# Substitutions in an antibody Fv against thioredoxin

The target is a bacterial thioredoxin: MSKFGELIDLNIPVLLDFYTEWNEDSKAMNPVLREVAASMGNKVKVIKIDVDKNSQLAEALRVKTLPTLMIYKSGEMKWRQSGEQDAATLVGILKEYV

The starting Fv, with VH and VL each numbered sequentially: VH: EVQLVQSGAEVKKPGESLKISCKGSGYTFTKSLLGWVRQMPGKGLEWMGDIYAGRSYIYYSEKFKVQVTISADKSISTAYLQWSSLKASDTAMYYCARYSGELEGDGFYWGQGTLVTVSS VL: DIVMTQTPLSLSVTPGQPASISCRSSQSLNELYVLQRLHWYLQKPGQSPQLLIYEASKRAEGVPDRFSGSGSGTDFTLKISRVEAEDVGVYYCMQTDKRPYTFGQGTKVEIK

Predicted starting complex, target first:
């Protein structure tokens, strides 16, 4: 199983943030993700993925604009959205898959 | 097999220009991050900057931002490091390094190095 | 910039004895990432750096199992269970979490 496959094959929701250091909207997600992680604790896994270091993965997932956020559970994509999100929105969505 | 092959050693005088190269093979050059590392004689390793050739995104560390130019020619899978006017303090070994594939599994690769000697 | 501090800077080891090198980052690495963006390199005399350990604890291909890495956050360790003559050189830790990527000062390992 690939490293990515293992990462998303959890019984809790996994929130992915695809980012780059070249994009201001991507950097704006850092405090949001910290808030989500603090709010949800061990009920979710929050992970940032640098597209410059994972370009083939980003291409395979058709990540075109940044930030792009995805939620996986048990190896399946449950939700995806491009653009900035706030912590309350993400927490609300994640709770549906807990 | 991933390979990074650098241009040969250079002996230059202060004030001269120089462009050294790093040719990548065994991977998709335009979808990979390639960086440059300086090692001054008897010193440690310093990250100078990097390029994502597919989008021409270039990062320079602040120390090197005005001293060098990083570029790439996608058609020949080659990255470049260049100086418009060399100084004696530019004497060093220069490595290129592919740093990519954290979740893709194809890892970290370094070139063999290019020794640049700048002497009056 | 994230400062990487290695200790010791020099280490003289009797062949067959263990060695341990510490690397400390000025900031926690990978707070929201499962992979530790901390790597170890060996630069043997007259050679380019060679990857030993990536992601804090994973051995690169061809690296003997006497080399091991551990740690997370800000504190990382490279261990050599039994130092051999071929292990002589300068060991560097490197972080790739935030640009500019930075290296420790290096630890020179010699056989006494």
């Amino acid at each position: 199983m690939s490293k990515f496959g293992e990462l998303i094959d959890l019984n809790i929701p996994v929130l992915l943030d695809f980012y780059t250091e070249w994009n201001e909207d991507s950097k704006a997600m850092n405090p949001v993700l910290r808030e989500v992680a603090a709010s949800m604790g061990n009920k979710v896994k929050v992970i940032k993925i640098d597209v410059d270091k994972n370009s083939q993965l980003a291409e395979a997932l058709r990540v075109k604009t940044l930030p792009t956020l995805m939620i996986y559970k048990s190896g399946e994509m449950k939700w995806r959205q491009s653009g900035e999100q706030d912590a309350a929105t993400l927490v609300g969505i994640l709770k549906e898959y807990v | 097999e991933v390979q990074l092959v650098q241009s040969g050693a250079e002996v230059k005088k202060p004030g001269e220009s120089l462009k050294i190269s790093c040719k990548g093979s065994g991977y998709t050059f335009t979808k990979s991050l390639l960086g440059w590392v300086r090692q001054m004689p008897g010193k440690g390793l310093e990250w100078m900057g990097d390029i994502y050739a597919g989008r021409s995104y270039i990062y320079y560390s602040e120390k090197f931002k005005v001293q060098v130019t990083i570029s790439a020619d996608k058609s020949i899978s080659t990255a470049y490091l260049q100086w418009s006017s060399l100084k004696a303090s530019d004497t060093a070994m220069y490595y290129c390094a592919r740093y990519s594939g954290e979740l893709e599994g194809d890892g970290f690769y370094w070139g063999q190095g290019t020794l640049v000697t700048v002497s009056s | 910039d994230i400062v990487m501090t290695q200790t010791p800077l020099s280490l003289s080891v009797t062949p067959g004895q263990p060695a341990s090198i510490s690397c400390r980052s000025s900031q926690s690495l990978n707070e929201l990432y499962v992979l530790q963006r901390l790597h170890w390199y060996l630069q043997k005399p007259g050679q380019s750096p060679q990857l030993l350990i990536y992601e804090a604890s994973k051995r690169a291909e061809g690296v003997p199992d006497r080399f091991s890495g551990s740690g997370s956050g800000t504190d990382f360790t490279l261990k050599i269970s039994r130092v051999e003559a071929e292990d002589v050189g300068v060991y560097y830790c490197m972080q790739t979490d935030k640009r500019p990527y930075t290296f420790g000062q290096g630890t020179k390992v010699e056989i006494k």

All structures here are modelled, and every effect on binding is predicted by scoring them rather than measured.

## VH Y52S, VL Y33N and VL T96D

VH Y52 rests against target S55, VL Y33 lies against target K48, and VL T96 makes a backbone hydrogen bond to target K53. The variant is superior by the score and becomes the working design.

VH S52 now meets target D52, while VL N33 only grazes target V46. VL D96 keeps the hydrogen bond and adds a salt bridge to target K53. Pairing that lysine with an acid plausibly helps, although the substitutions cannot be credited separately.

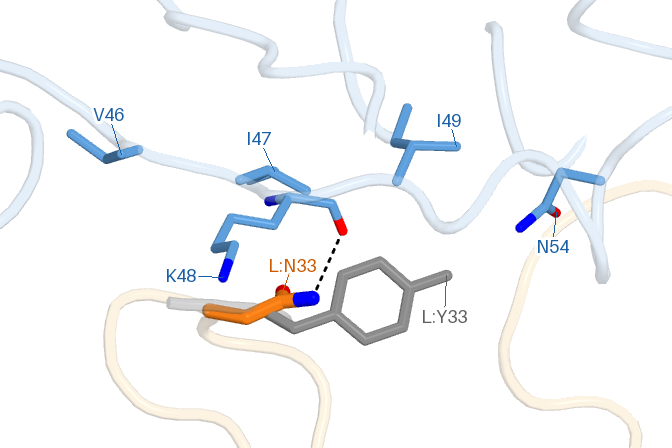
VL Y33N near target V46, I47 and K48, with the old side chain gray, the new one orange and target residues blue. Throughout, dashed lines are the polar contacts of just the one model drawn; the text counts only contacts that most of the models share.

## VH K31D

VH K31 has a backbone hydrogen bond to target S55, touches Q56 and forms a salt bridge with E59. Predicted binding is about the same with aspartate, so the lysine stays. Of these contacts only the salt bridge disappears, suggesting that it contributes little.

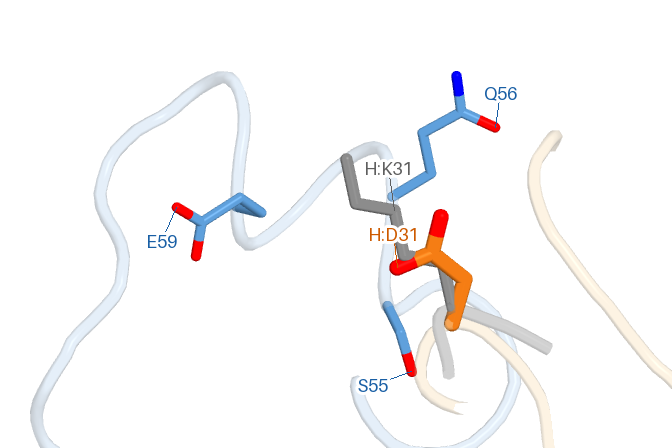
VH K31D beside target S55, Q56 and E59.

## VL D96E

VL D96 holds target K53 through a backbone hydrogen bond and a salt bridge. The variant scores about level and is not adopted. Glutamate trades the hydrogen bond for packing but keeps the salt bridge, so charge may matter more here than length.

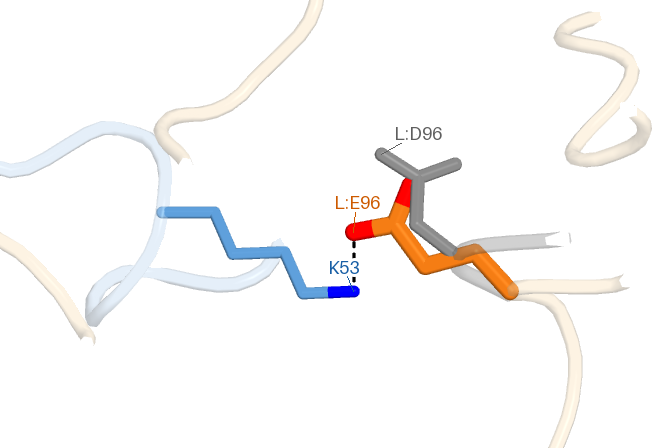
VL D96E with target K53.

## VL E31Y

VL E31, in CDR-L1, forms a salt bridge with R34 on a target helix. Predicted binding is far weaker with tyrosine, and glutamate is retained. The variant cannot be placed reliably on the target, so its contacts are unknown. Replacing the arginine's charged partner with a bulky neutral ring is a possible cause.

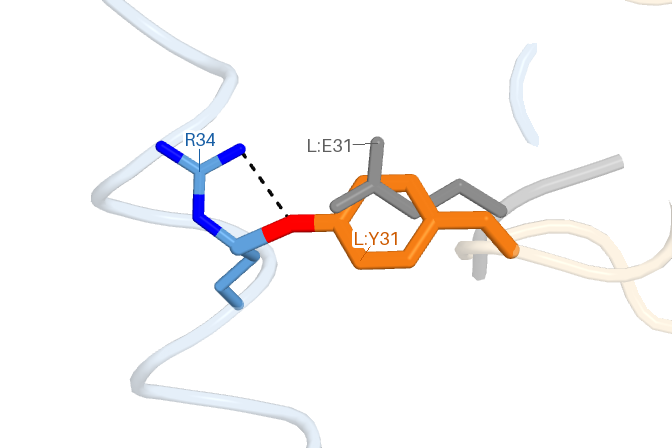
VL E31Y with target R34.

## VH S52H

VH S52, in CDR-H2, sits against target D52. The score hardly moves, and serine remains. Histidine keeps that contact and hydrogen-bonds to target S55, but VL R99 loses its salt bridges to target D50 and D52. The gains and losses may cancel.

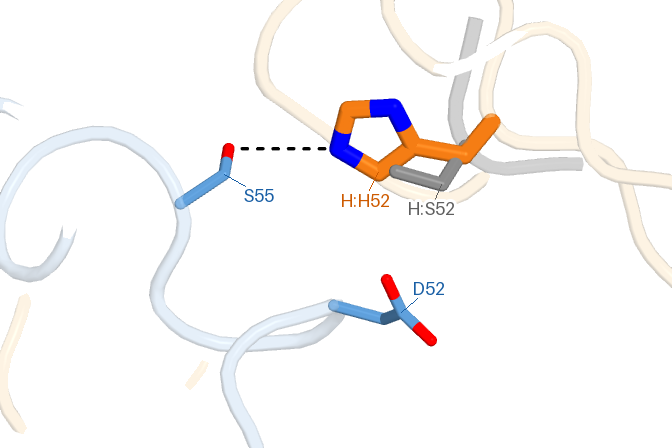
VH S52H near target D52 and S55.

## VH Y99V

VH Y99, in CDR-H3, lies against target K53. Predicted binding is essentially unchanged, and the working design keeps tyrosine. Valine still touches the lysine, which suggests that a smaller nonpolar group can stand in for the ring.

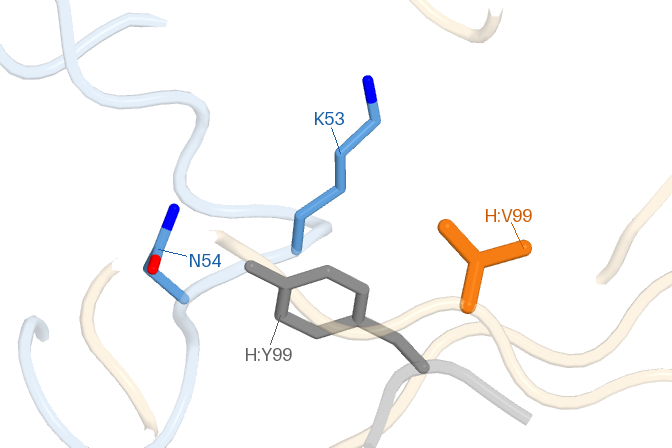
VH Y99V beside target K53 and N54.

## VL Y101S

VL Y101, in CDR-L3, only brushes target D50 and K53. The variant is inferior by the score and is dropped. Serine makes no lasting target contact, and the salt bridges from VH D106 to target K3 and from VL E31 to target R34 disappear. The ring may support the surrounding loops more than its light contacts imply.

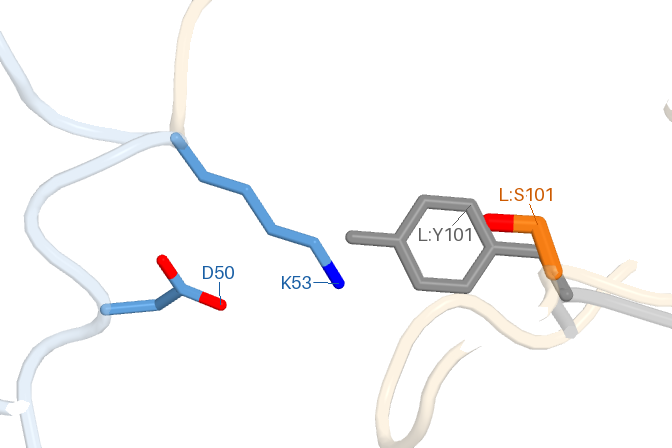
VL Y101S near target D50 and K53.

## VH Y99D

Aspartate now replaces the VH tyrosine that leans on target K53. Predicted binding is far weaker, so the substitution is discarded. No dependable model of the complex emerges. An acid near a lysine might seem attractive, but this position, which tolerates valine, may be too enclosed for a charge that must shed its water.

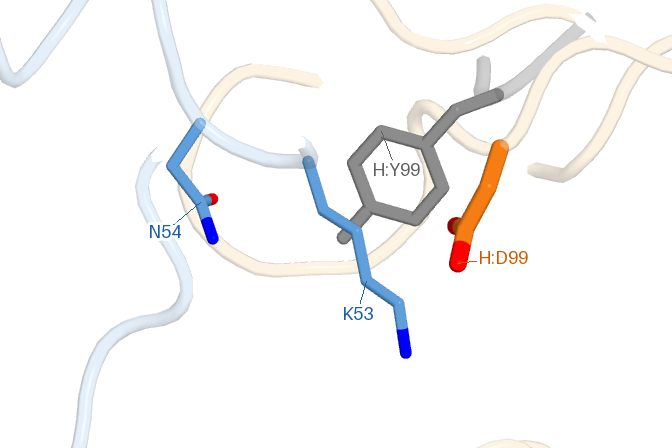
VH Y99D beside target K53 and N54.

## VH E102D, VL R99P and VL Y101I

VH E102 skims target N54 and L57, as VL Y101 does target D50 and K53. VL R99 packs and hydrogen-bonds with target E21 and forms salt bridges to E21, D50 and D52. The variant is far inferior by the score and is set aside.

Its placement on the target is uncertain. Removing the arginine from an acidic patch is a likely contributor, though any of the substitutions could do harm.

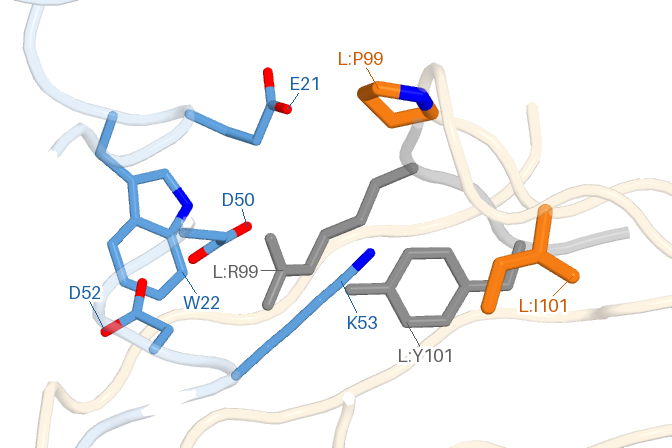
VL R99P and VL Y101I with target E21, W22, D50, D52 and K53.

## VL Y101Q

Glutamine replaces VL Y101, which makes glancing contact with target D50 and K53. Predicted binding is weaker, and tyrosine stays. Glutamine just reaches target K53, while VH S52 loses target D52 and VH L103 loses target F4. As with serine, a polar side chain seems unable to replace the ring's bulk and shape.

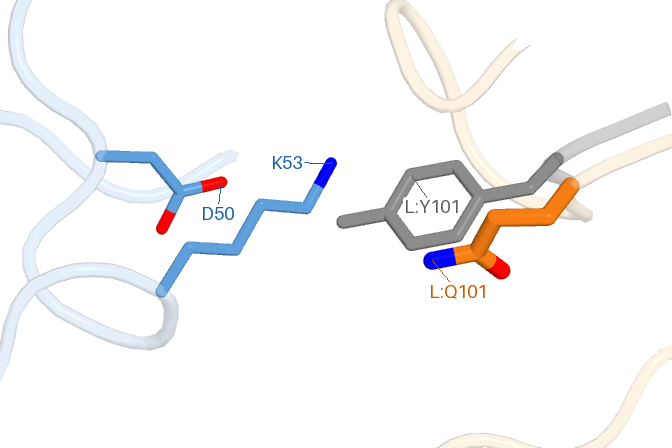
VL Y101Q near target D50 and K53.

## VH Y57I, VH E104L and VL N33I

VH Y57 rests on target W22, VH E104 has a backbone hydrogen bond to target N54, and VL N33 grazes target V46. The variant is inferior by the score and is not kept. Its binding geometry is unresolved, so contacts cannot explain the decline or assign it to one substitution.

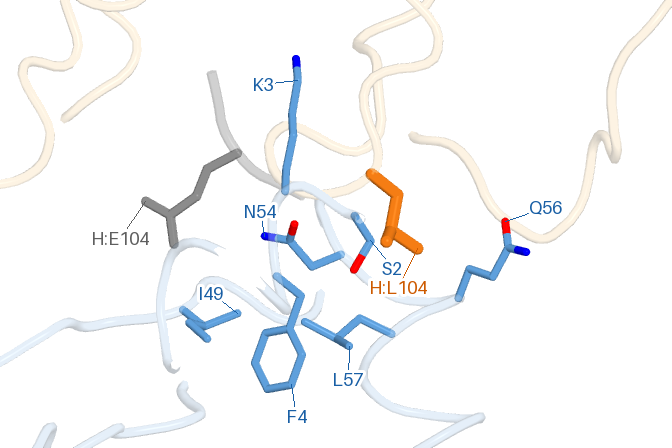
VH E104L near target K3, N54, Q56 and L57, with the variant laid onto the earlier design's pose.

## VH Y99S, VH E102P and VL R37E

VH Y99 contacts target K53, VH E102 lightly touches target N54 and L57, and VL R37 puts a like charge near target K53. Predicted binding is about the same, and the working design stands.

VL E37 gains a salt bridge to target K53, but VH S99 only skims that lysine, and VH P102 has faint contact with target K3 and N54. Lost packing may offset the better charge pairing.

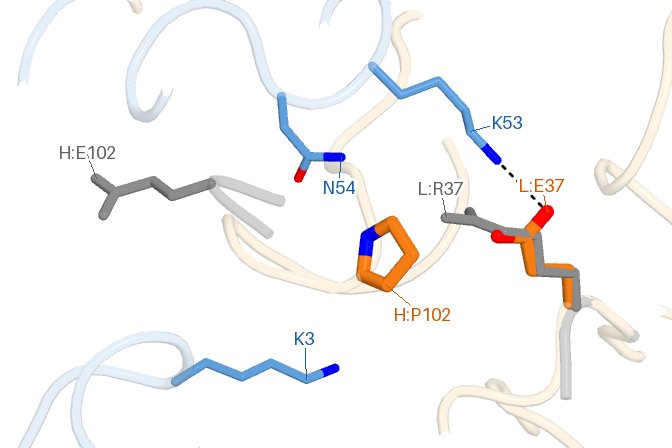
VH E102P and VL R37E with target K3, K53 and N54, with the old binder laid onto the new pose.

## VH E104D, VL E31K and VL Y101I

VH E104 makes a backbone hydrogen bond to target N54, VL E31 pairs with target R34, and VL Y101 brushes target D50 and K53. The variant is far inferior by the score and is discarded.

It has no trustworthy pose. The new lysine could repel target R34, and both VL positions have already proved sensitive alone, but the individual effects here are unknown.

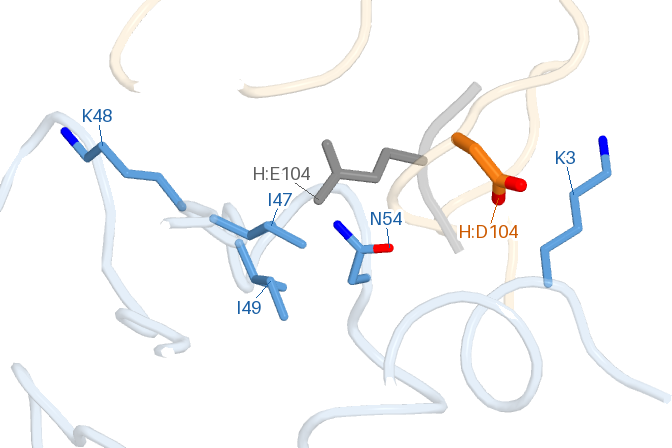
VH E104D near target K3, I49 and N54.

## VL R99D

VL R99 engages the acidic patch formed by target E21, D50 and D52. Predicted binding is far weaker with aspartate, so arginine remains. Although the complex cannot be modelled with confidence, the likely reason is that reversing the charge turns attraction into repulsion.

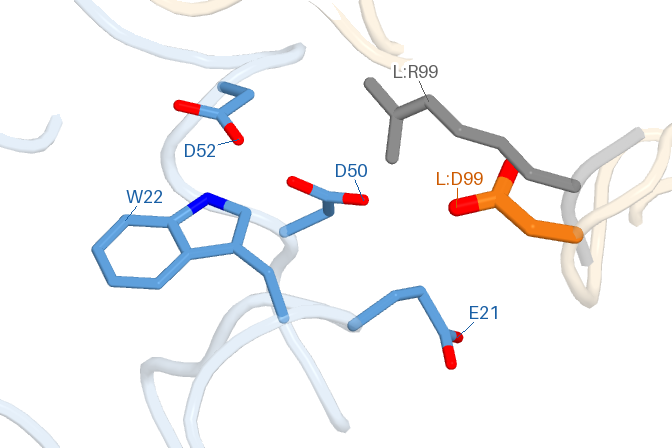
VL R99D with target E21, W22, D50 and D52.

## VL L32I

VL L32, in CDR-L1, lies against the target helix at L33 and R34. Predicted binding is stronger, and this variant becomes the working design.

Isoleucine keeps those contacts and adds target N30 and K48. Its neighbours also engage the target strand: VL N33 packs against target I47 and K48, and VL V34 forms a backbone-to-backbone hydrogen bond with target V46. Isoleucine branches closer to the backbone than leucine, which may seat the loop more snugly.

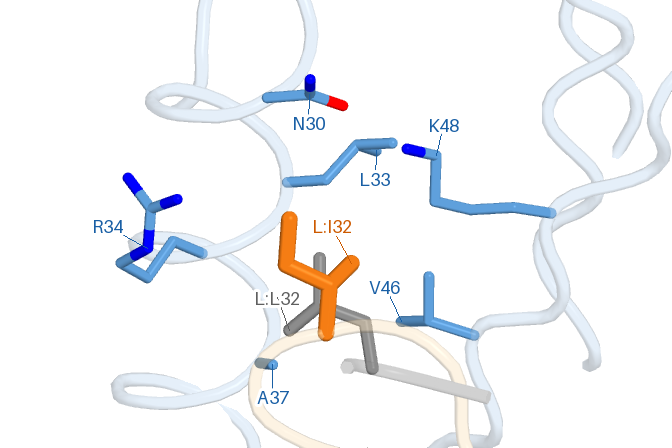
VL L32I among target N30, L33, R34 and K48.

## VL E55Q, VL D96G and VL R99K

VL E55 has no consistent target contact, and VL D96 pairs with target K53. VL R99 lies against target E21 and W22, with salt bridges to E21 and D50. The variant is far inferior by the score and is dropped.

VL Q55 remains out of contact, VL G96 scarcely reaches target K53, and VL K99 keeps only packing with target E21. Losing the CDR-L3 salt bridges is the probable cause, though no single substitution is isolated.

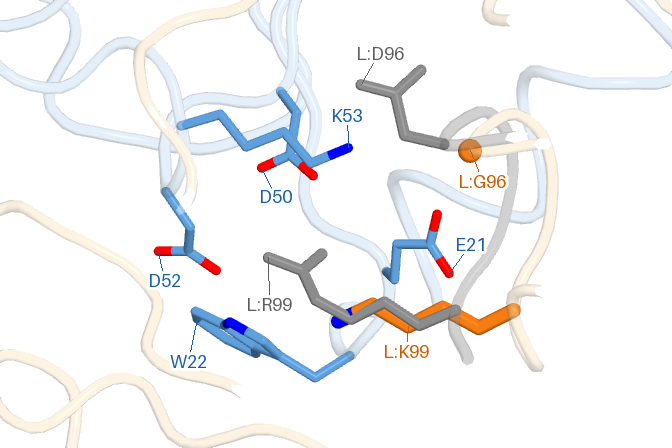
VL R99K and VL D96G with target E21, W22, D50, D52 and K53.

## VH D106Y

VH D106, in CDR-H3, forms a salt bridge with target K3. Predicted binding is weaker, and aspartate is kept. Tyrosine finds no stable partner on the target. The same bridge disappears in several variants that score level, so the ring's bulk may also be responsible.

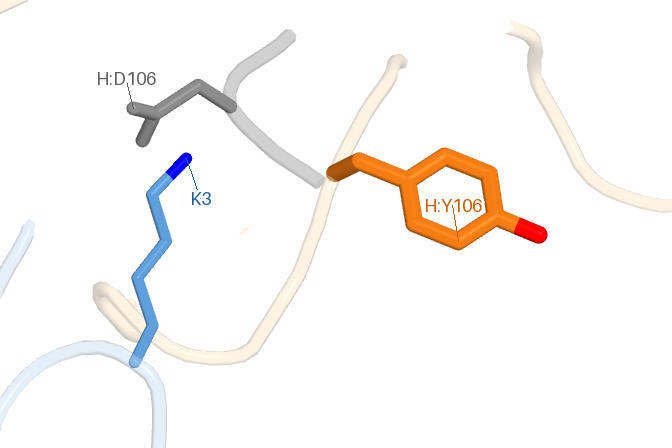
VH D106Y with target K3.

## VH E102L

VH E102, in CDR-H3, makes only slight contact with target S2, K3, F4 and N54. The variant is far superior by the score and becomes the working design.

Leucine settles against target I49 and N54, with a backbone hydrogen bond to N54 and a backbone-to-backbone one with F4. Its neighbour VH L103 gains contact with target Q56. A nonpolar side chain probably fits beside target I49 where a charge would be costly to bury, bringing the backbone within bonding distance.

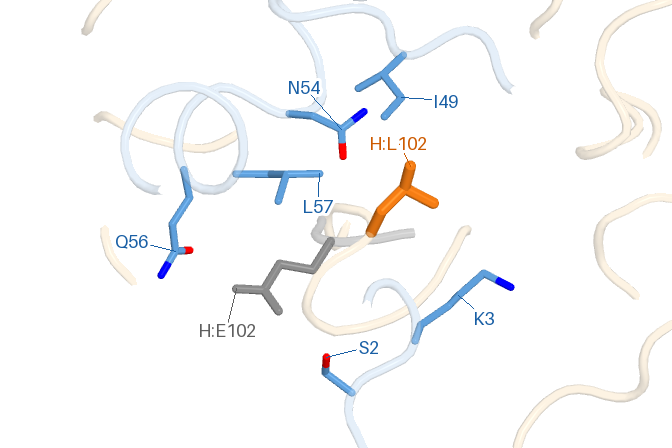
VH E102L near target K3, I49, N54 and Q56.

## The resulting design

The best design overall carries VH Y52S and E102L with VL L32I, Y33N and T96D. Its predicted binding is far stronger than that of the starting Fv, and its interface is modelled with confidence.

Its sequence is: VH: EVQLVQSGAEVKKPGESLKISCKGSGYTFTKSLLGWVRQMPGKGLEWMGDISAGRSYIYYSEKFKVQVTISADKSISTAYLQWSSLKASDTAMYYCARYSGLLEGDGFYWGQGTLVTVSS VL: DIVMTQTPLSLSVTPGQPASISCRSSQSLNEINVLQRLHWYLQKPGQSPQLLIYEASKRAEGVPDRFSGSGSGTDFTLKISRVEAEDVGVYYCMQDDKRPYTFGQGTKVEIK

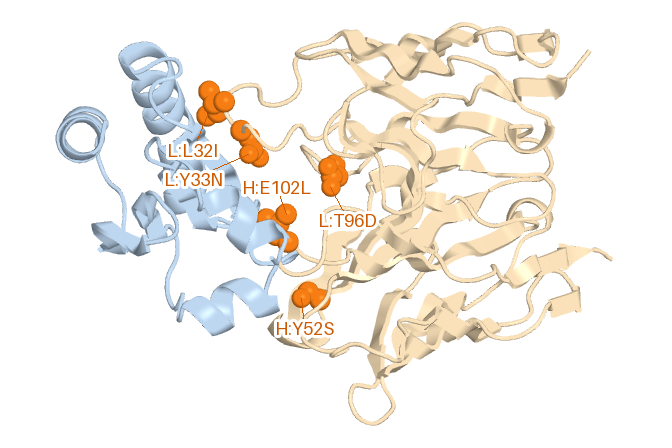
The whole final complex, with the target pale blue, the binder pale orange and side chains that differ from the start as orange spheres.

## What this target wants from a binder

The predictions favor well-shaped nonpolar side chains beside the target strand running from K45 to I49. Leucine at VH 102 and isoleucine at VL 32 each improve the score alone, and each brings new backbone hydrogen bonding. Elsewhere, VH Y57 and Y59 supply aromatic packing against target W22.

They also favor complementary charges in CDR-L3: arginine at VL 99 for target E21 and D50, and either aspartate or glutamate at VL 96 for target K53. VL E31, VL Y101 and VH D106 are worth keeping because the replacements tried weaken predicted binding, even though none is a prominent contact in the final model.

There is some latitude at VH 31, which accepts aspartate, at VH 52, which accepts histidine, and at VH 99, which accepts valine. The predictions argue against aspartate at position 99 of either chain, tyrosine in place of the acids at VL 31 and VH 106, and smaller polar residues in place of the ring at VL 101.